User: Which surface of the target does the binder cover?

Advisor: The target is a DUF1491 domain-containing protein from Hyphomonadaceae. A 76-residue minibinder lays its second and third helices across part of the target's sheet and the helix beside it, covering both nonpolar and charged side chains. All structures and outcomes here are computed predictions, untested by experiment.

User: Here are the sequences.

Target: MPTQIWVEALIRRAQLAGAAGFVVHAGDAARGDVVIKVADLSGGARVYVPRTGMDGCRRFAALDAQGVGPDEASADDYFNRARQRDADVWLVEIEDPQGRHFLTEPVEP

Starting binder: DAAEAIRAAMRILRDLKRQYGDDPDARQIIFALDRLLNGRGSEAELRRSLRRLLRHARNFADDRNVDFDFDFFDDD

Predicted complex (target, then binder):
Amino acid sequence: MPTQIWVEALIRRAQLAGAAGFVVHAGDAARGDVVIKVADLSGGARVYVPRTGMDGCRRFAALDAQGVGPDEASADDYFNRARQRDADVWLVEIEDPQGRHFLTEPVEP
Amino acid sequence: DAAEAIRAAMRILRDLKRQYGDDPDARQIIFALDRLLNGRGSEAELRRSLRRLLRHARNFADDRNVDFDFDFFDDD
């Protein structure tokens, strides 16, 4: 599945649940990686990054242990660094008071 | 003034729909603005939501080198 279509599907799922989703930076439409910020609208945020599992399937990991978050400013700093490292990366923001990410792939503990 | 902010948001919404209605990134902003302007909430909730949406609209415009008139909101 092209990355652009995957991102559109993610944002549609968020919208259907009453949350909001936005593309902060559009990366490579076919093969770009995706980094997701979930903002809780109370000053907090979490960042999720893709990982390849042992079976070769995509999963995601939260960057809490790497000091990204819990405040939104630190998540925004990470977004800026990620864009500088990889111009093909997609930066996606989900806004949900409950802090839901709406990913369908496994999320590492 | 909240009424002026709402009128400016409606103008931006109309411009986005007319010029970028088929753009996937613009559609996300259009959807959120439409929901906000049709919803009922407190004035404080409306202002917070508009500030975030206008940030997303400004980011969209910067990525496309398009100049929408955001100066109206700088007074808030």
């Amino acid at each position: 599945m092209p990355t652009q279509i995957w991102v559109e599907a993610l944002i549609r799922r968020a919208q259907l649940a009453g949350a909001a989703g936005f593309v902060v930076h559009a990366g490579d439409a076919a093969r770009g990686d995706v980094v997701i910020k979930v903002a809780d609208l109370s000053g907090g945020a979490r960042v999720y990054v893709p990982r390849t599992g042992m079976d070769g399937c995509r999963r995601f990991a939260a960057l809490d242990a790497q000091g990204v978050g819990p405040d939104e400013a630190s998540a925004d700093d990470y977004f800026n660094r990620a864009r500088q490292r990889d111009a093909d990366v997609w930066l996606v923001e989900i806004e949900d008071p409950q802090g839901r990410h709406f990913l369908t792939e496994p999320v590492e503990p | 003034d909240a009424a002026e902010a709402i009128r400016a948001a409606m103008r931006i919404l109309r411009d986005l729909k007319r010029q970028y209605g088929d753009d996937p990134d613009a559609r996300q902003i259009i959807f959120a603005l439409d929901r906000l302007l049709n919803g009922r909430g407190s004035e404080a909730e409306l202002r917070r939501s508009l500030r975030r949406l206008l940030r997303h609209a400004r980011n969209f415009a910067d990525d496309r080198n398009v100049d929408f008139d955001f100066d109206f909101f700088d007074d808030d």

Compare each mutant with the parent, meaning the best design so far. Is the binder replacement Asp25Ala favourable or unfavourable for binding?

Advisor: Strongly favourable in the prediction, so this mutant becomes the parent. Both residues rest against the target's Val23 from helix 2, and alanine probably suits that nonpolar neighbour better than a carboxylate does. Binder Arg27 gains a salt bridge to target Glu8, while binder Gln28 moves its hydrogen bond from the target's Val23 backbone to Gln15.

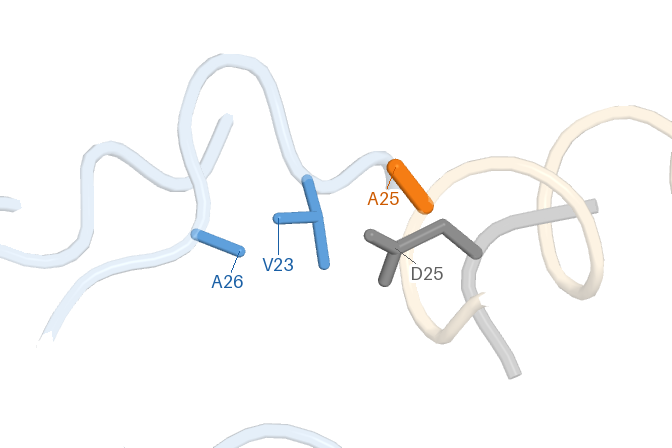
Asp25Ala beside target Val23 and Ala26, with the old side chain gray, the new one orange and target residues blue. These views use one predicted model apiece and draw its polar contacts as dashes; only those that persist from model to model count as bonds in the text.

User: Is Arg52Tyr/Leu53Ile bad news for binding?

Advisor: No, the predicted news is neutral, and the parent stays. In helix 3, Arg52 forms salt bridges with the target's Glu72, Glu93 and Glu95. Tyrosine gives those up but still lies against Leu41 and Glu95, and hydrogen-bonds to Glu72. Ile53 loses leucine's contact with target Phe22. The two effects cannot be separated.

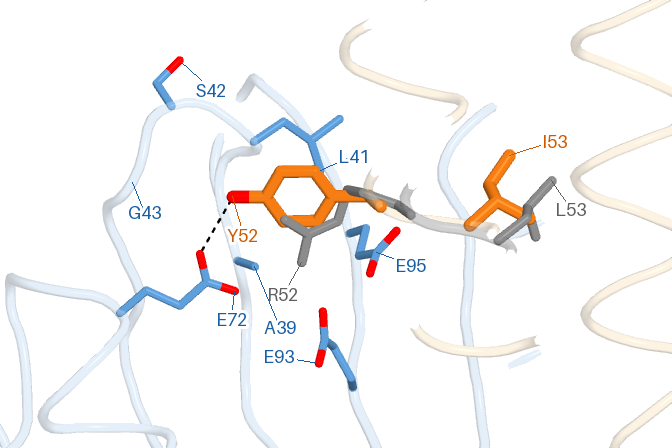
Arg52Tyr/Leu53Ile near target Leu41, Glu72, Glu93 and Glu95.

User: Would Pro24Leu lose grip on the target?

Advisor: No, its modelled grip tightens, and it becomes the parent. Proline in helix 2 touches the target's Gln4 and Trp90. Leucine keeps both and also reaches Glu8 and Val23, so it appears to fill this patch more completely.

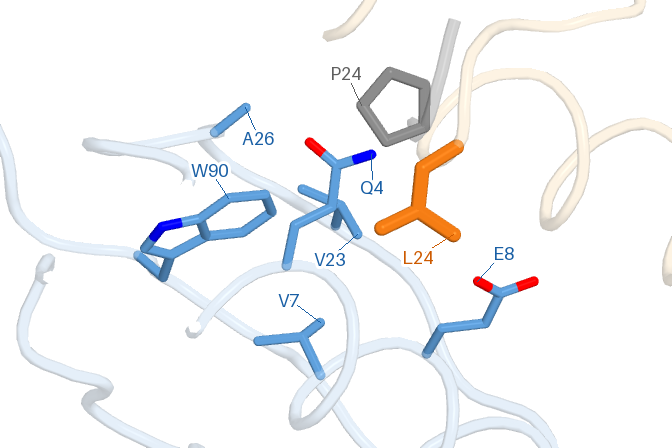
Pro24Leu among target Gln4, Val7, Glu8, Val23 and Trp90.

User: What would you anticipate from Gln19Asp?

Advisor: Essentially no change in predicted binding, so it is not kept. Neither residue makes a lasting target contact from this spot in helix 1.

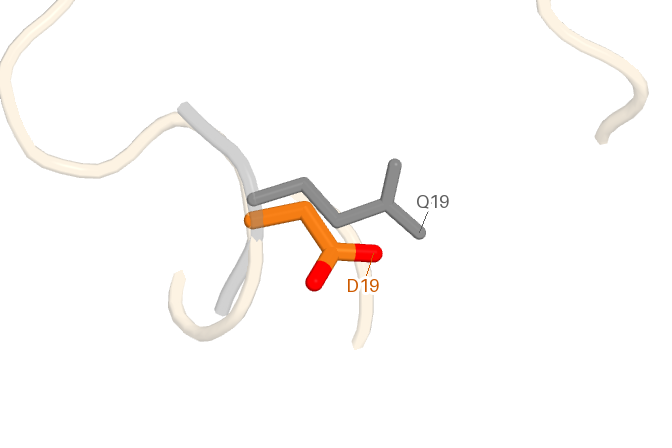
Gln19Asp, with no target residue near enough to draw.

User: Does Ile29Lys/Asn59Asp gain affinity?

Advisor: No, predicted affinity falls sharply, and the binder has no reliable placement. In the parent, Ile29 in helix 2 grazes target Phe22, and Asn59 in helix 3 hydrogen-bonds to the target's Val24 backbone. Lysine could put a charge against the ring, and aspartate lacks asparagine's hydrogen-bond donor. Either might be responsible.

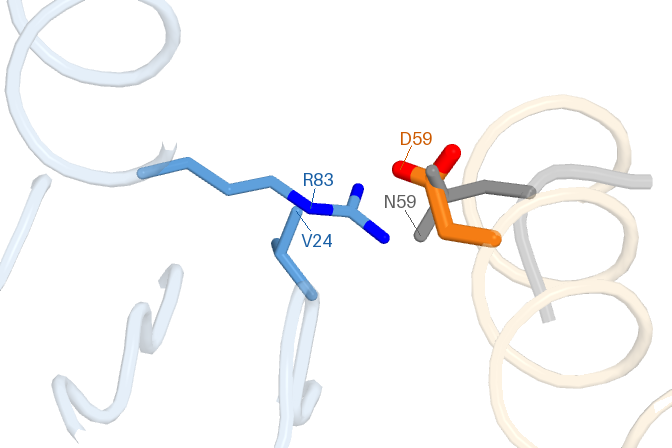
Asn59Asp near target Val24 and Arg83.

User: Label Leu53Ile/Asp63Glu as a gain, a loss or neutral.

Advisor: A predicted gain, and both replacements enter the parent. In helix 3, Glu63 keeps aspartate's hydrogen bond to target His25 and salt bridge to Arg83, and its longer chain also lies against His25. Ile53 only brushes target Phe22, while binder Ile29 settles against that ring. Neither replacement can be credited alone.

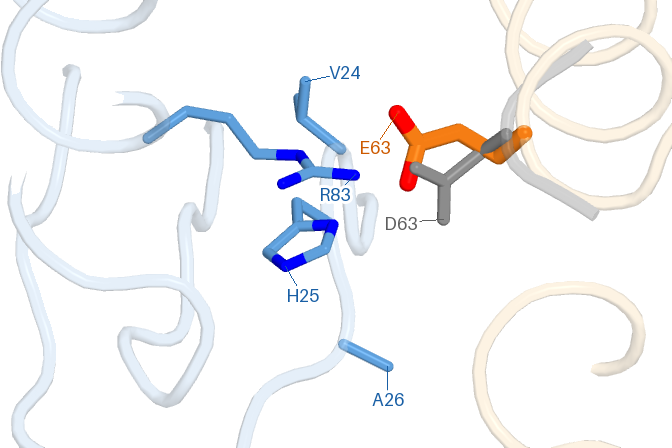
Asp63Glu beside target His25 and Arg83.

User: Is Arg55Lys favourable or unfavourable?

Advisor: Neither; it looks neutral in the model, and the parent stands. Arg55 in helix 3 has no persistent partner on the target. Lysine comes near the target's Lys37, a like charge, at no evident cost.

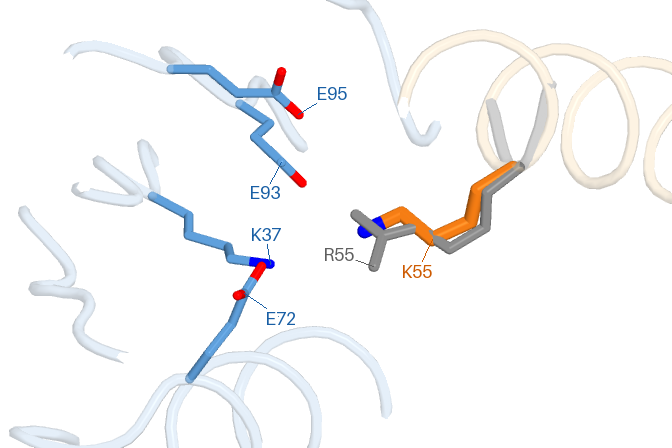
Arg55Lys near target Lys37, Glu72, Glu93 and Glu95.

User: Does Ala32Leu spell trouble for binding?

Advisor: Yes, predicted binding suffers badly, so alanine stays. Both residues meet target Phe22 from helix 2. With leucine, though, binder Arg35 loses its hydrogen bonds to the target's Gln15 and Ala19 backbone, and binder Leu24 leaves target Gln4. The branched side chain may keep the helix from seating closely.

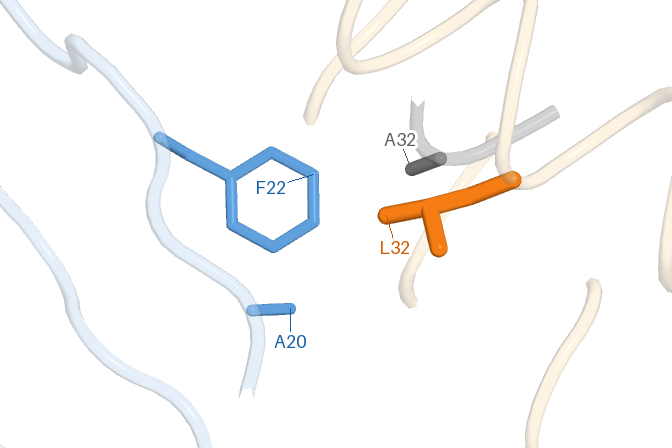
Ala32Leu beside target Ala20 and Phe22.

User: Would Glu63Leu loosen the binder's grip?

Advisor: No, the expected grip stays about the same, and Glu63 remains. Leucine gives up the hydrogen bond to target His25 and the salt bridge to Arg83, resting against Arg83 instead. That packing may compensate, or the polar contacts may be worth little.

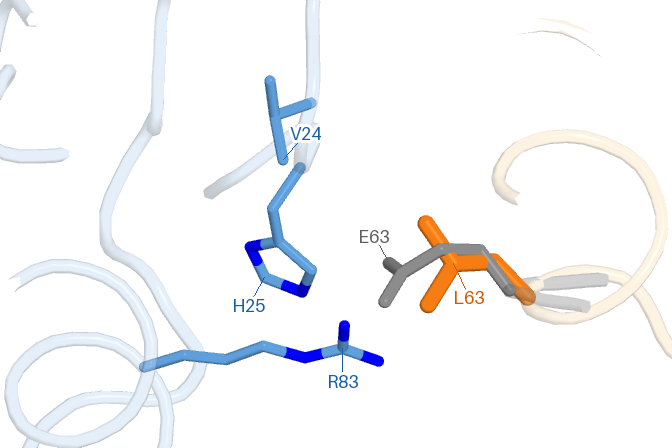
Glu63Leu near target Val24, His25 and Arg83.

User: What outcome would you expect from Ala32Glu?

Advisor: Essentially no predicted change, so the parent is retained. Glutamate touches the target's Ala20 as well as Phe22. Binder Arg35 loses its bond to the target's Gln15 backbone but keeps the one to Ala19. Size alone therefore cannot explain the leucine result; an unbranched chain may fit more easily.

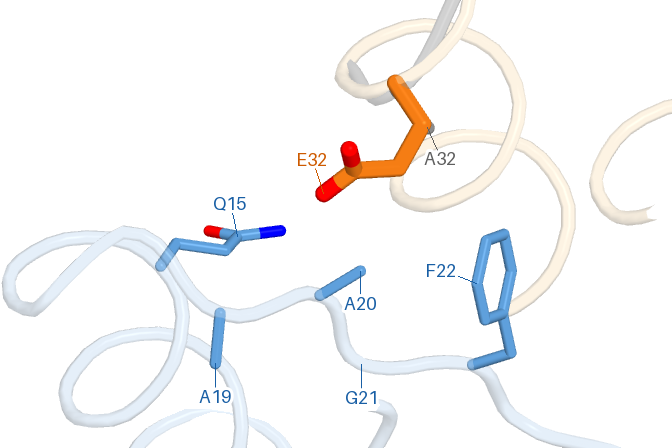
Ala32Glu near target Gln15, Ala19, Ala20 and Phe22.

User: Is Ala25Lys a gain-of-affinity replacement?

Advisor: No, it reduces predicted affinity and is dropped. Lysine still touches target Val23 and adds a hydrogen bond to the Val24 backbone. However, binder Asn59 loses its own bond to that backbone, and binder Glu63 its bond to target His25. Together with the aspartate result, this suggests a preference for a small, uncharged residue.

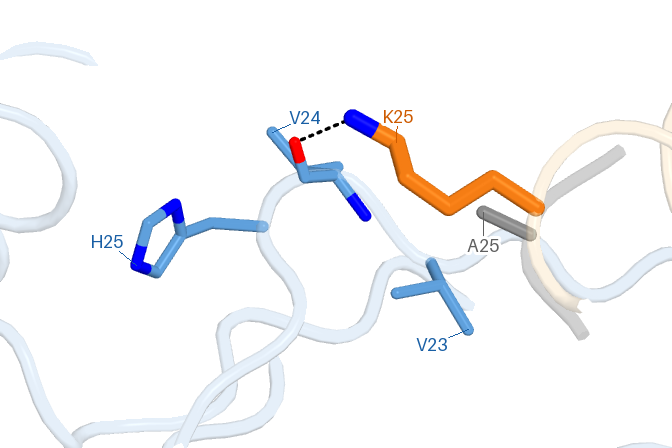
Ala25Lys beside target Val23, Val24 and His25.

User: Is Arg52Val a gain, a loss or neutral?

Advisor: A predicted loss, so the parent holds. Arginine lies along target Leu41 and pairs with Glu72, Glu93 and Glu95, despite the positive Lys37 nearby. Valine only skims Glu95, probably because it is too short. Binder Arg55 picks up a salt bridge to that glutamate, which apparently does not make up the difference.

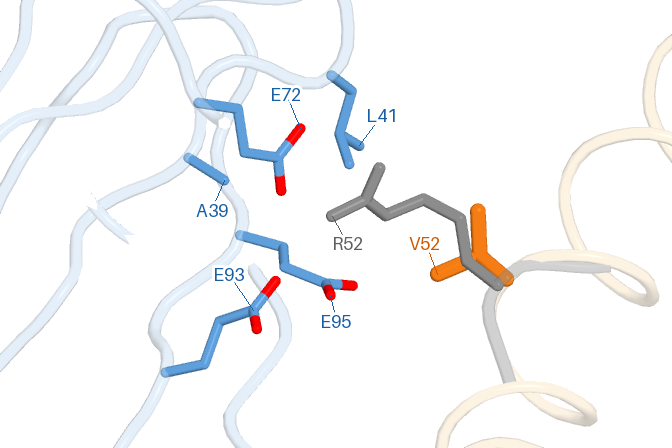
Arg52Val facing target Leu41, Glu72, Glu93 and Glu95.

User: Is Arg52Thr favourable or unfavourable?

Advisor: Unfavourable in the model, and it is set aside. Threonine makes only faint contact with the target's Leu41 and Glu95, and binder Arg55 again pairs with Glu95. A hydroxyl on a short chain seems insufficient. Tyrosine, tolerated alongside Leu53Ile, carries its hydroxyl much farther, which points to reach as important.

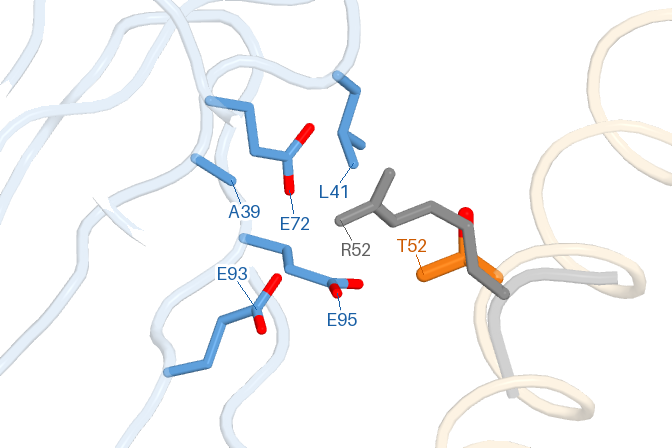
Arg52Thr near target Leu41, Glu72, Glu93 and Glu95.

User: Is Arg27Gly/Ala32Arg bad news?

Advisor: Yes, computed binding drops steeply, and neither is kept. Glycine removes the salt bridge to target Glu8 and may weaken helix 2. Arg32 touches target Phe22 and gains a salt bridge to Glu95, yet binder Arg35 and Leu24 lose the same contacts as with Ala32Leu. That resemblance suggests crowding at position 32, though glycine may share the blame.

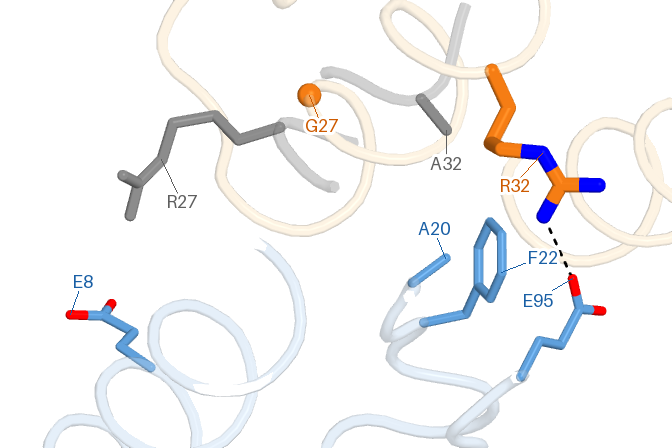
Arg27Gly/Ala32Arg with target Glu8, Ala20, Phe22 and Glu95.

User: Would Leu24Asn lose its hold on the target?

Advisor: Yes, its predicted hold loosens, so leucine stays. Asparagine trades packing against the target's Gln4, Glu8, Val23 and Trp90 for a hydrogen bond to Glu8. The binder shifts, and its Ala25 and Arg27 lose their target partners. Nonpolar bulk seems to anchor this end of the helix.

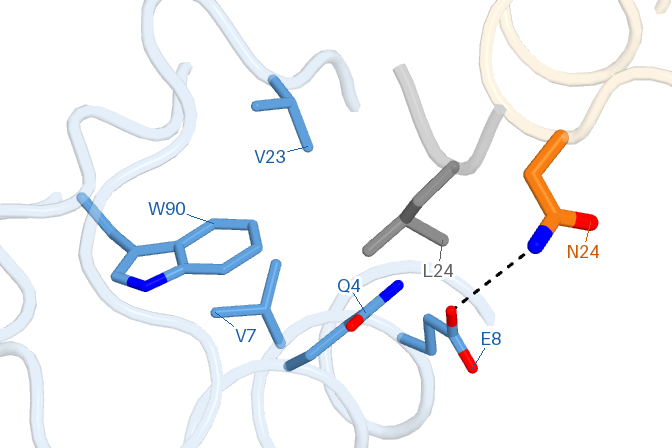
Leu24Asn among target Gln4, Val7, Glu8, Val23 and Trp90.

User: What do you anticipate for Arg52Met/Ile53Ser?

Advisor: A large predicted decline, leaving the parent in place. Methionine reaches target Leu41 but engages none of the glutamates, while serine, like isoleucine, only grazes target Phe22. Binder Asn59 also loses its bond to the target's Val24 backbone. Position 52 may need a polar tip as well as length, but serine could also disturb the binder's own packing.

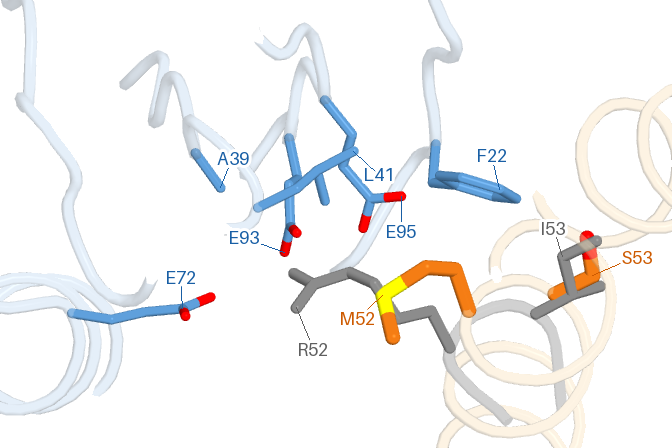
Arg52Met/Ile53Ser near target Phe22, Leu41, Glu72, Glu93 and Glu95.

User: Does His56Tyr improve affinity?

Advisor: No, modelled affinity falls, and histidine is retained. From helix 3, histidine sits against the target's Phe22 and Glu93 and hydrogen-bonds to Glu95. Tyrosine touches Phe22 and Val24 and bonds to Glu93 instead. The binder moves, pulling its Leu24 off the target's Gln4, Val23 and Trp90, so the larger ring probably costs more at a distance than it gains locally.

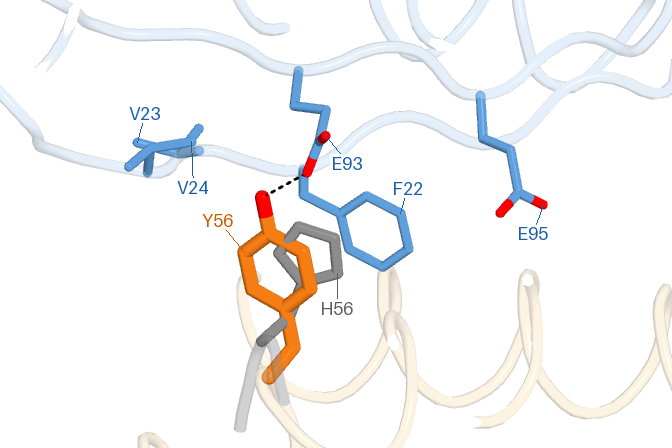
His56Tyr near target Phe22, Val24, Glu93 and Glu95.

User: Which design comes out best overall?

Advisor: The one carrying Pro24Leu/Asp25Ala/Leu53Ile/Asp63Glu. It is predicted to bind far better than the starting binder, with a confidently modelled interface.

Final binder: DAAEAIRAAMRILRDLKRQYGDDLAARQIIFALDRLLNGRGSEAELRRSLRRILRHARNFADERNVDFDFDFFDDD

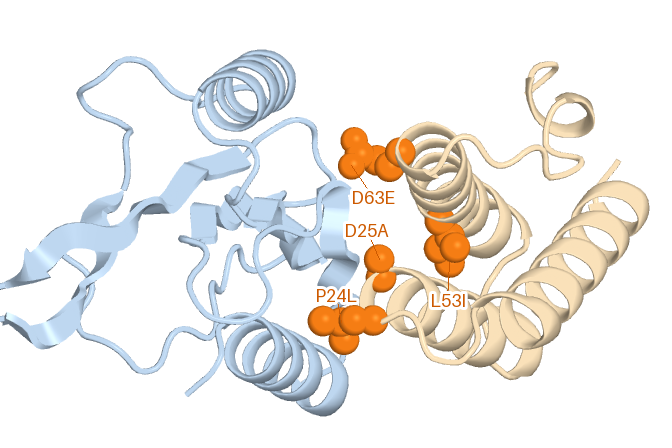
The final complex, with the target pale blue, the binder pale orange and side chains that differ from the start as orange spheres.

User: What does this target want from a binder?

Advisor: On binder helix 2, the predictions favour a sizeable nonpolar residue at 24, against the target's Val23 and Trp90, followed by a small, uncharged one at 25. Binder Ile29 and Ala32 cover target Phe22, and position 32 accepts alanine or glutamate. Binder Arg27, Gln28 and Arg35 supply polar links to the target's Glu8, Gln15 and Ala19, though their individual worth is unresolved.

On helix 3, they favour a long side chain with a polar tip at 52, such as arginine, spanning target Leu41 and the cluster of Glu72, Glu93 and Glu95. Histidine suits 56, beside target Phe22 and Glu95, while binder Asn59 bonds to the target's Val24 backbone. Position 63 takes glutamate or leucine, and positions 19 and 55 tolerate the replacements tried.

The predictions argue against asparagine at 24, aspartate or lysine at 25, leucine at 32, short side chains at 52, tyrosine at 56, and charging 29 and 59 together. They favour keeping both helices seated over adding a local contact that displaces others.